Fitting a nanobody to a tRNA-specific adenosine deaminase

This site on a betaproteobacterial tRNA-specific adenosine deaminase poses a problem of mixed chemistry. Its helices display leucines among amides and charged groups, beside a strand with exposed backbone. A binder has to cover the nonpolar patches without leaving buried polar groups unpaired.

Target sequence: MTRPHDEWAMRLALDQAQNAWLAGEVPVGAVILYQGQVLATGYNRPITTHDPTAHAEIVALRHAAALKSNYRLPDCELFVTLEPCAMCAMALMHARFSRIVYATPDPKTGAAGSVVDLFAQPLLNHHTQIEGGVLADPAARLLRDFFAERRAQARERRALRSGQAAPIPVGEAIELHDGPFEPSKEHP

Starting nanobody: EVQLVESGGGLVQPGGSLRLSCAASGFKFRYYAMSWVRQAPGKGLEWIGRIDGFGMIEYNPSLESLVTISRDNSKNTLYLQMNSLRAEDTATYYCARERFLEGDGKYVIDYWGQGTTVTVSS

Predicted structure:
């Protein structure tokens, strides 16, 4: 099942995910291989690009399609660190990838088996193979470490506000919740 | 602030061994690819190899049999083990941090250490 180069490709996708982390984005990364070589990469950046579709898979797909001068990529494989959501699942099937590999499941929005399975719908998916579990534990750890850092930063910002030491500039409107982030509570 | 500080250089006899260290601070070391680069006197830079945050290593093929790169994420330290040293291994050895660029899939160096000098001589 797992091919020898699958771990190599997923490690590169995890390195792309670190670029998302540096930009303050949820650390998801993707790479696209053509003939066993990296054709294109992408990392998650919907906040920094003001584009709700700018997931790692979509960014990589757009770049690969531009390089190939074709929106269909049937001779390509995509590696992504997190299970695709429904938007990405449909985009990847429209691109006609022969194979998609993801690392860790996404219990919140995953569309390859966690919440729904769009790849198992034969009227939607004619030929794209999908599999998960390649470097799942390292990918899950990266996400946990990111959200742990976010919770620590949120606690520091709340402490500063309650102490009235320094006002939080313009950004105080971006806090989405006061409690610790608990992704498992959002599992069905 | 990112800091990379090499140590362990010095004089060593031909055939000897040496282990260089690079202490990293100011960033989340575990998640970055790190590399070693050397520069012999009067010569250009020679990339030795890279180790990513997950332990995958790529070596310059001409040096692969001569060196071993490792890291200890709990100590934020990168290592270079060199064995069977020769006079041509005399160089300044630099620790470097790499980023994997979006797009064409290449690593680039975005921070360098000050270097540590290795002299292989009788």

Every structure and outcome here comes from prediction, with no affinity measured. Each mutant is compared with the template, the best design so far, which is initially the starting nanobody. Numbering is sequential along each chain and follows no antibody scheme. Residues belong to the nanobody unless marked as the target's.

1. Q: How does L101→Y/G103→F, in CDR3, fare? A: It ranks lower. In the template, the L101 backbone hydrogen-bonds to target Q16, and G103 pairs with the backbone of target strand residue T41. The mutant cannot be placed reliably. A ring replacing glycine may obstruct that close approach, although either edit could be responsible.

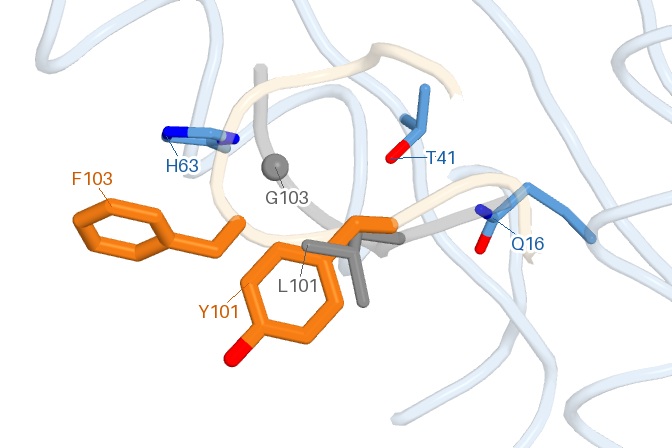
L101→Y/G103→F near target Q16, T41 and H63, with old side chains gray, new ones orange and target residues blue. Dashes in these pictures mark polar contacts in a single prediction; a bond that most other predictions lack is treated as absent in the text.

2. Q: What follows from R30→T/R99→F, in CDR1 and CDR3? A: The pair is computed to be unfavorable. R30 lies against the like-charged target R141, while R99 hydrogen-bonds to target N19 and touches target L22. Threonine should ease the repulsion, but a rigid ring may fit poorly at 99. Without a dependable model of the complex, this remains conjecture.

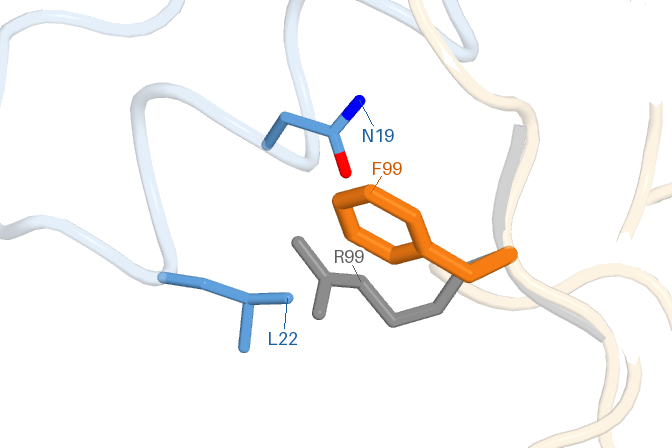
R99→F overlaid on the template's pose, beside target N19 and L22.

3. Q: Where does E102→D/G103→T, in CDR3, rank? A: Lower than the template. E102 lies along target T41, G42 and Y43 and forms a salt bridge with target R45. Aspartate keeps the charge but shortens the reach, and branched threonine may crowd the backbone pairing at 103. The new contacts are uncertain.

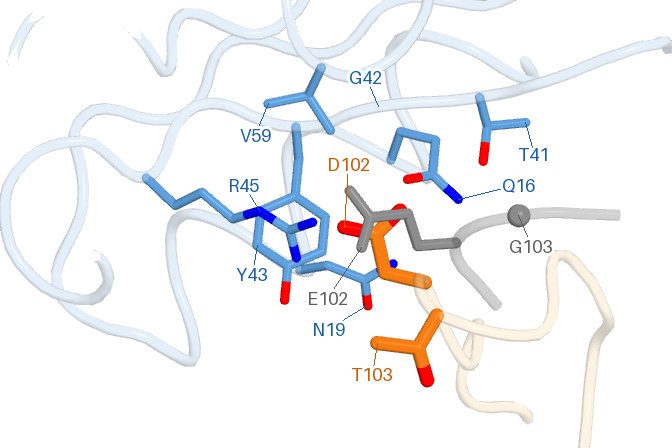
E102→D/G103→T overlaid on the template's pose, near target T41, G42, Y43 and R45.

4. Q: What does R99→F/F100→Y do in CDR3? A: It is predicted to be deleterious. F100 rests against target L12, D15 and Q16, and its backbone hydrogen-bonds to target Q16 and N19. An added hydroxyl, or a second ring next door, might disturb this fit, but no clear binding mode emerges.

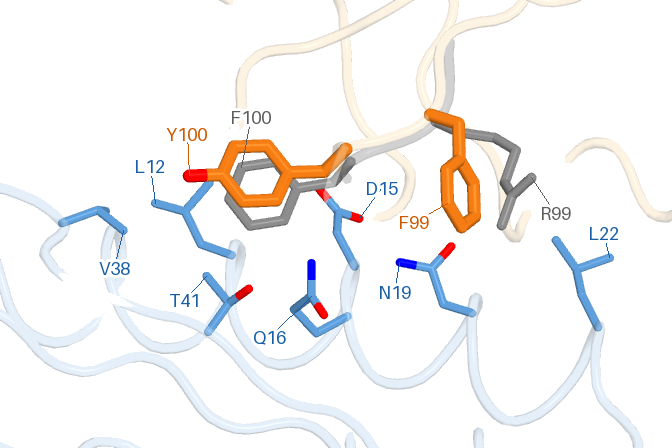
R99→F/F100→Y overlaid on the template's pose, near target L12, D15, Q16, N19 and L22.

5. Q: How does the CDR3 pair E102→Y/Y107→K compare? A: It ranks lower, and its placement is unresolved. The edits remove both the acid that pairs with target R45 and the ring that covers target L12 and hydrogen-bonds to target D15. Lysine could pair with that aspartate, but any such gain appears insufficient.

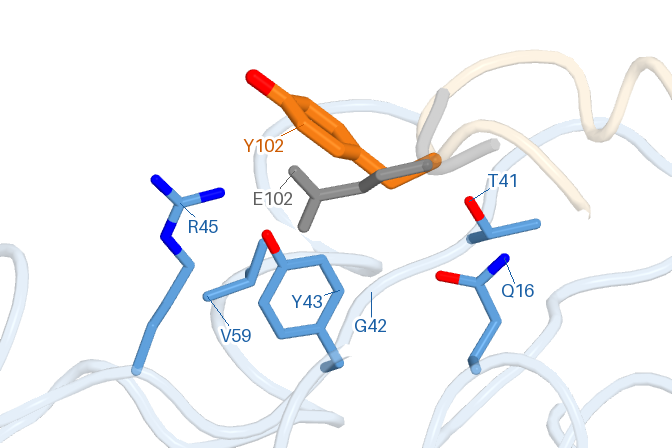
E102→Y near target T41, G42, Y43 and R45.

6. Q: What is the effect of F100→L/E102→D, in CDR3? A: It is computed to be unfavorable. Both side chains shrink, one facing target L12, D15 and Q16, the other reaching target R45. Leucine preserves nonpolar character, whereas aspartate may fall short of the salt bridge. No trustworthy structure is available to check this.

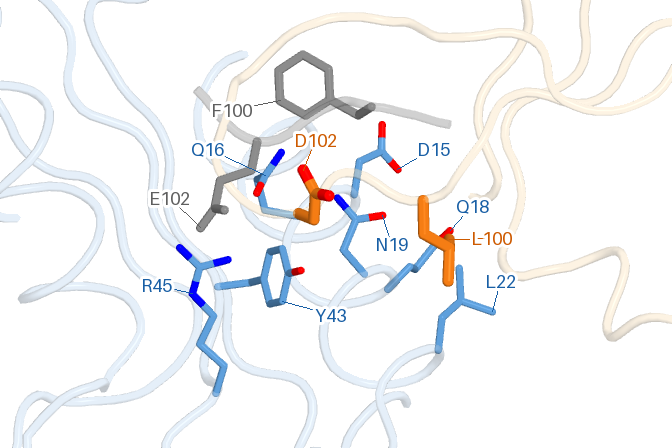
F100→L/E102→D overlaid on the template's pose, near target D15, Q16, Y43 and R45.

7. Q: What happens with R99→Y/G103→S, also in CDR3? A: The mutant ranks lower and has no well-defined placement. Tyrosine puts a ring where flexible arginine meets target N19 and L22, and serine adds a side chain where glycine pairs with target T41. Either could crowd the loop.

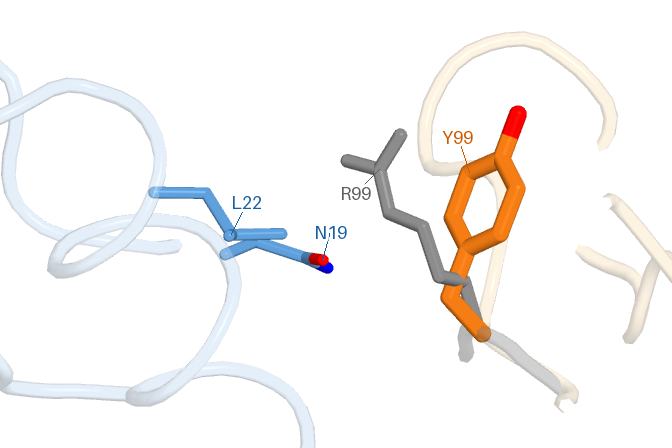
R99→Y overlaid on the template's pose, beside target N19 and L22.

8. Q: How does M56→V, in CDR2, fare? A: It ranks far higher and becomes the template. Methionine touches target W8 and R11, while valine keeps only the arginine contact, and E102 loses its contact with target G42. A compact side chain may seat CDR2 more easily, but these contacts do not explain so large a gain.

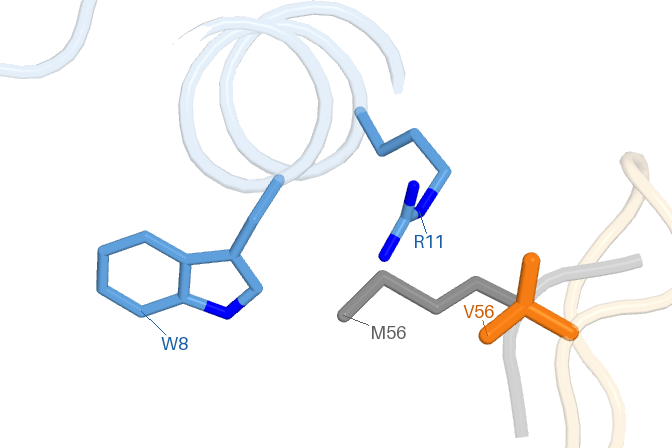
M56→V beside target W8 and R11.

9. Q: What follows from K28→F/F100→D, in CDR1 and CDR3? A: The pair is predicted to be strongly deleterious. In the template, K28 lies against target W21, and F100 against target L12, D15, Q16 and T41. The mutant's geometry is uncertain, but aspartate would trade nonpolar cover for a charge beside the acidic target D15. The edit at 28 may also contribute.

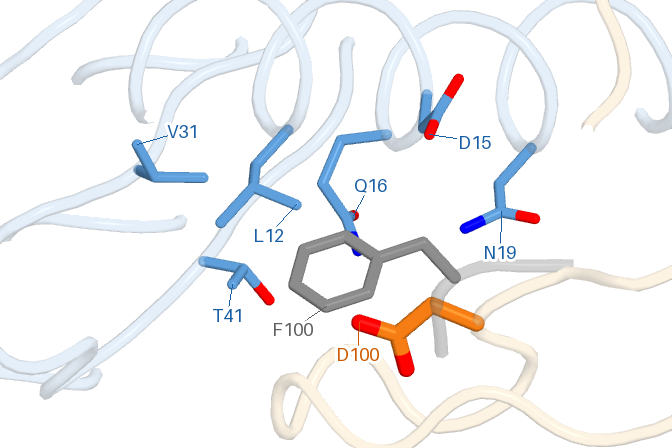
F100→D overlaid on the template's pose, near target L12, D15, Q16 and T41.

10. Q: Where does R30→Y/F54→W, in CDR1 and CDR2, rank? A: Far lower, with no reliable complex predicted. Tyrosine removes the like charge near target R141, while tryptophan enlarges a ring nestled among target R11, L14, L135 and P138. Overfilling that patch is plausible, though neither edit is tested alone.

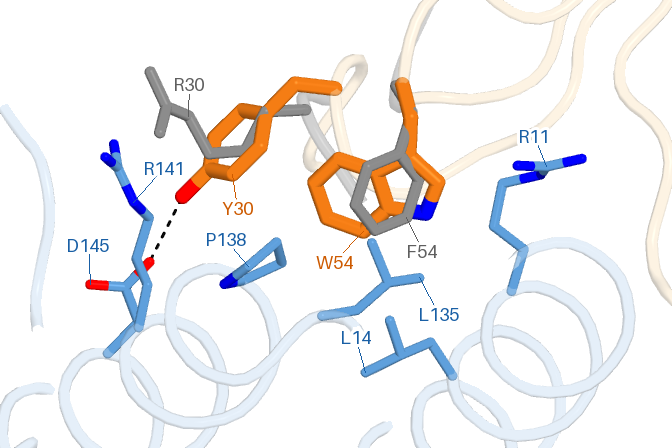
R30→Y/F54→W near target R11, L14, L135, P138 and R141.

11. Q: What does R99→E do in CDR3? A: It is computed to be highly unfavorable. Arginine contacts target N19 and L22, whereas glutamate's contacts cannot be assigned. This lone edit suggests that a negative charge is poorly tolerated beside the target's leucine.

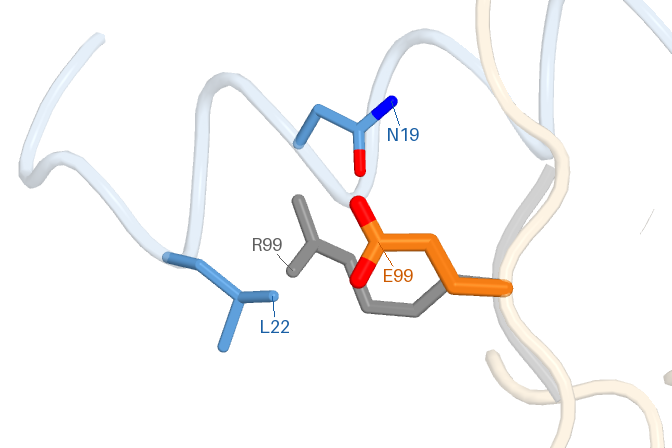
R99→E overlaid on the template's pose, beside target N19 and L22.

12. Q: How does Y32→F/R99→L, in CDR1 and CDR3, compare? A: It is predicted to be beneficial, and both edits enter the template. F32 keeps tyrosine's contact with target Q18 and adds target L22. L99 also touches that leucine but gives up the hydrogen bond to target N19. Together they probably provide better nonpolar cover. Elsewhere, E102 regains target G42 and hydrogen-bonds to the backbone of target Y43.

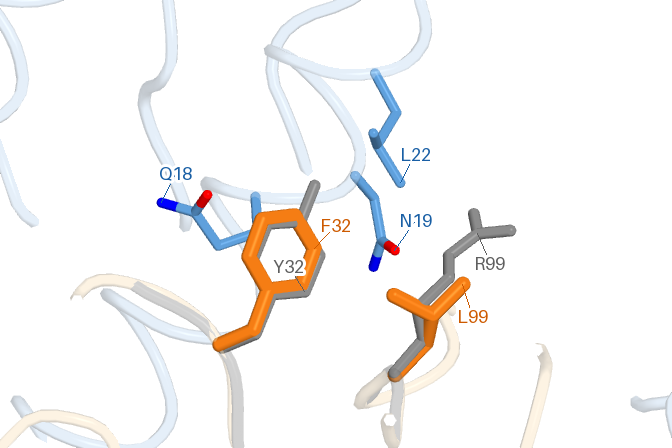
Y32→F/R99→L near target Q18, N19 and L22, with the previous binder overlaid on the new pose.

13. Q: What is the effect of I109→V, in CDR3? A: It is predicted to be neutral, so the template stands. Isoleucine only grazes target P183, and valine makes no consistent target contact. Although the binder shifts, this position seems peripheral.

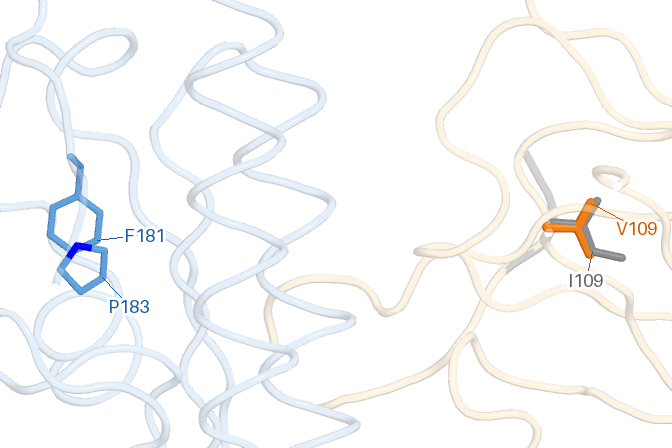
I109→V near target F181 and P183.

14. Q: What happens with F100→H/G103→L, in CDR3? A: The mutant ranks far lower and cannot be positioned with confidence. Histidine brings polarity to the contact with target L12, and leucine adds bulk at the backbone pairing with target T41. Every mutant so far that replaces G103 ranks lower, although each carries a second edit.

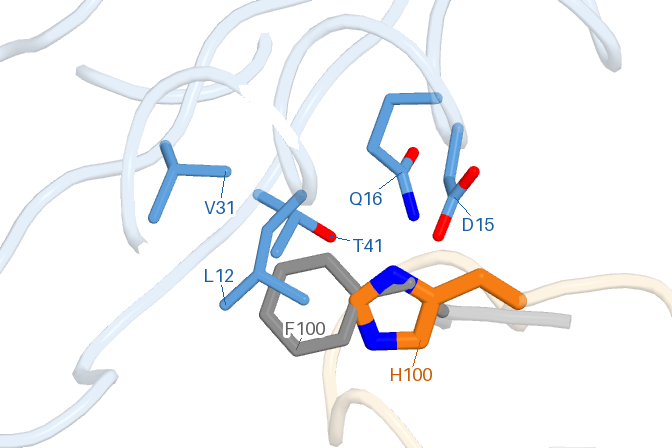
F100→H near target L12, D15, Q16 and T41.

15. Q: Where does A33→P/F100→L, in CDR1 and CDR3, rank? A: Higher, making it the template. Proline sits against target D15, which alanine only brushes. L100 gives up packing against target Q16 and T41 but keeps target L12 and D15 and both backbone hydrogen bonds. The binder shifts, and Y31 no longer rests on target Q18. Proline may stiffen CDR1, though the credit cannot be divided. Leucine's acceptability here points toward E102→D as the liability in mutant 6, albeit on another template.

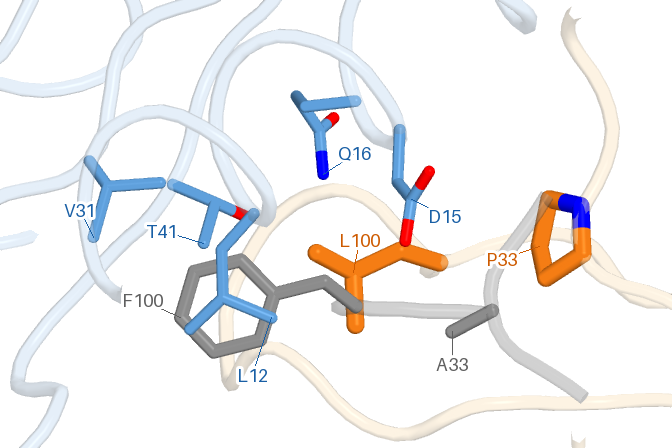
A33→P/F100→L near target L12, D15, Q16 and T41.

16. Q: How does P33→I, in CDR1, fare? A: It is computed to be strongly unfavorable. Isoleucine still touches target D15, but the binder moves. Y107 loses its contact with target L12 and its hydrogen bond to target D15, and the E102 backbone loses its bond to target Q16. A residue bulkier than alanine or proline may push CDR3 out of position.

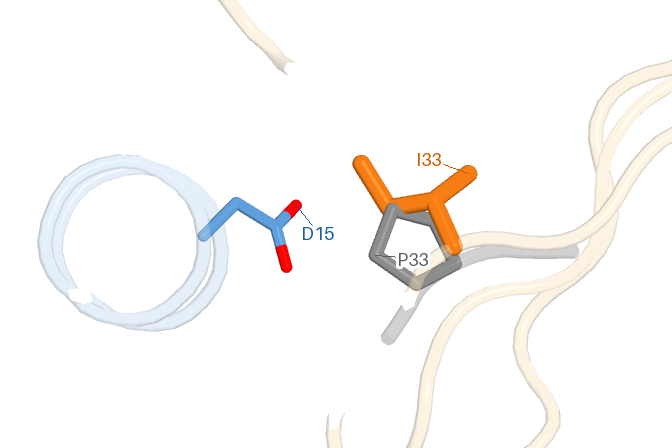
P33→I beside target D15.

17. Q: What follows from F32→R/L99→W, in CDR1 and CDR3? A: The pair ranks far lower. R32 exchanges the ring's contacts with target Q18 and L22 for a backbone hydrogen bond to that glutamine. W99 keeps target L22 and adds target N19. As the binder shifts, Y31 and L100 gain contacts, but E102 loses its backbone bond to target Q16. The additions apparently cannot replace the earlier fit around target L22.

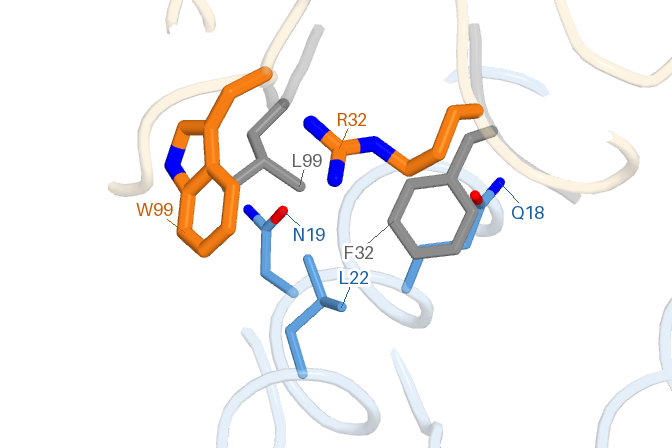
F32→R/L99→W near target Q18, N19 and L22.

18. Q: What does L100→F/D110→L do in CDR3? A: It is predicted to be deleterious. F100 recovers packing against target Q16 and T41, and L110 meets target E175, whereas aspartate only skims target L22. The binder shifts, bringing L99 against target N19 and costing E102 its packing and hydrogen bond with target H63. That loss may outweigh the gains, but it cannot be traced to one edit.

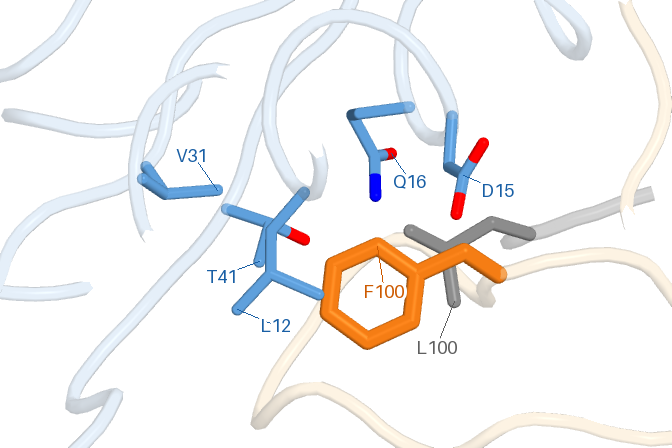
L100→F near target L12, D15, Q16 and T41.

The best design is mutant 15, which carries Y32→F/A33→P/M56→V/R99→L/F100→L. It ranks far higher than the start, and its interface is predicted with confidence.

Final nanobody: EVQLVESGGGLVQPGGSLRLSCAASGFKFRYFPMSWVRQAPGKGLEWIGRIDGFGVIEYNPSLESLVTISRDNSKNTLYLQMNSLRAEDTATYYCARELLLEGDGKYVIDYWGQGTTVTVSS

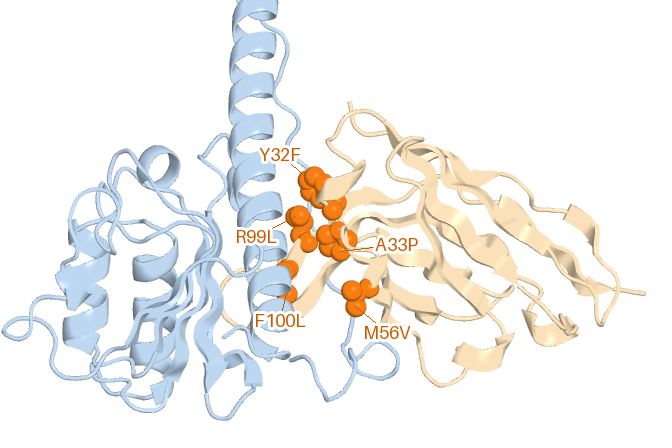
The final complex, with the target pale blue, the binder pale orange and side chains that differ from the start as orange spheres.

The predictions favor a binder anchored by the backbone of CDR3 residues 100 to 103, which hydrogen-bonds to target Q16, N19 and T41. They favor glycine at 103, glutamate at 102 to reach target R45 and H63, and a nonpolar residue at 100 that joins Y107 over target L12 and D15.

Around this anchor, the preferred design covers target L22 with F32 and L99, combines compact P33 with L100, and sets a small valine at 56 against target R11. F54 fills the patch at target L14, L135 and P138. Y31 hydrogen-bonds to target D145 and D52 pairs with target R11, though neither binder position is varied.

The clearest things to avoid, each isolated by a single edit, are glutamate at 99, isoleucine at 33 and methionine in place of valine at 56. Paired edits argue more tentatively against aromatic rings at 99, polar groups at 100, arginine at 32, tryptophan at 54 and replacement of E102 or G103. Across the series, predicted binding seems to depend more on how well side chains fit than on how much of the target they touch.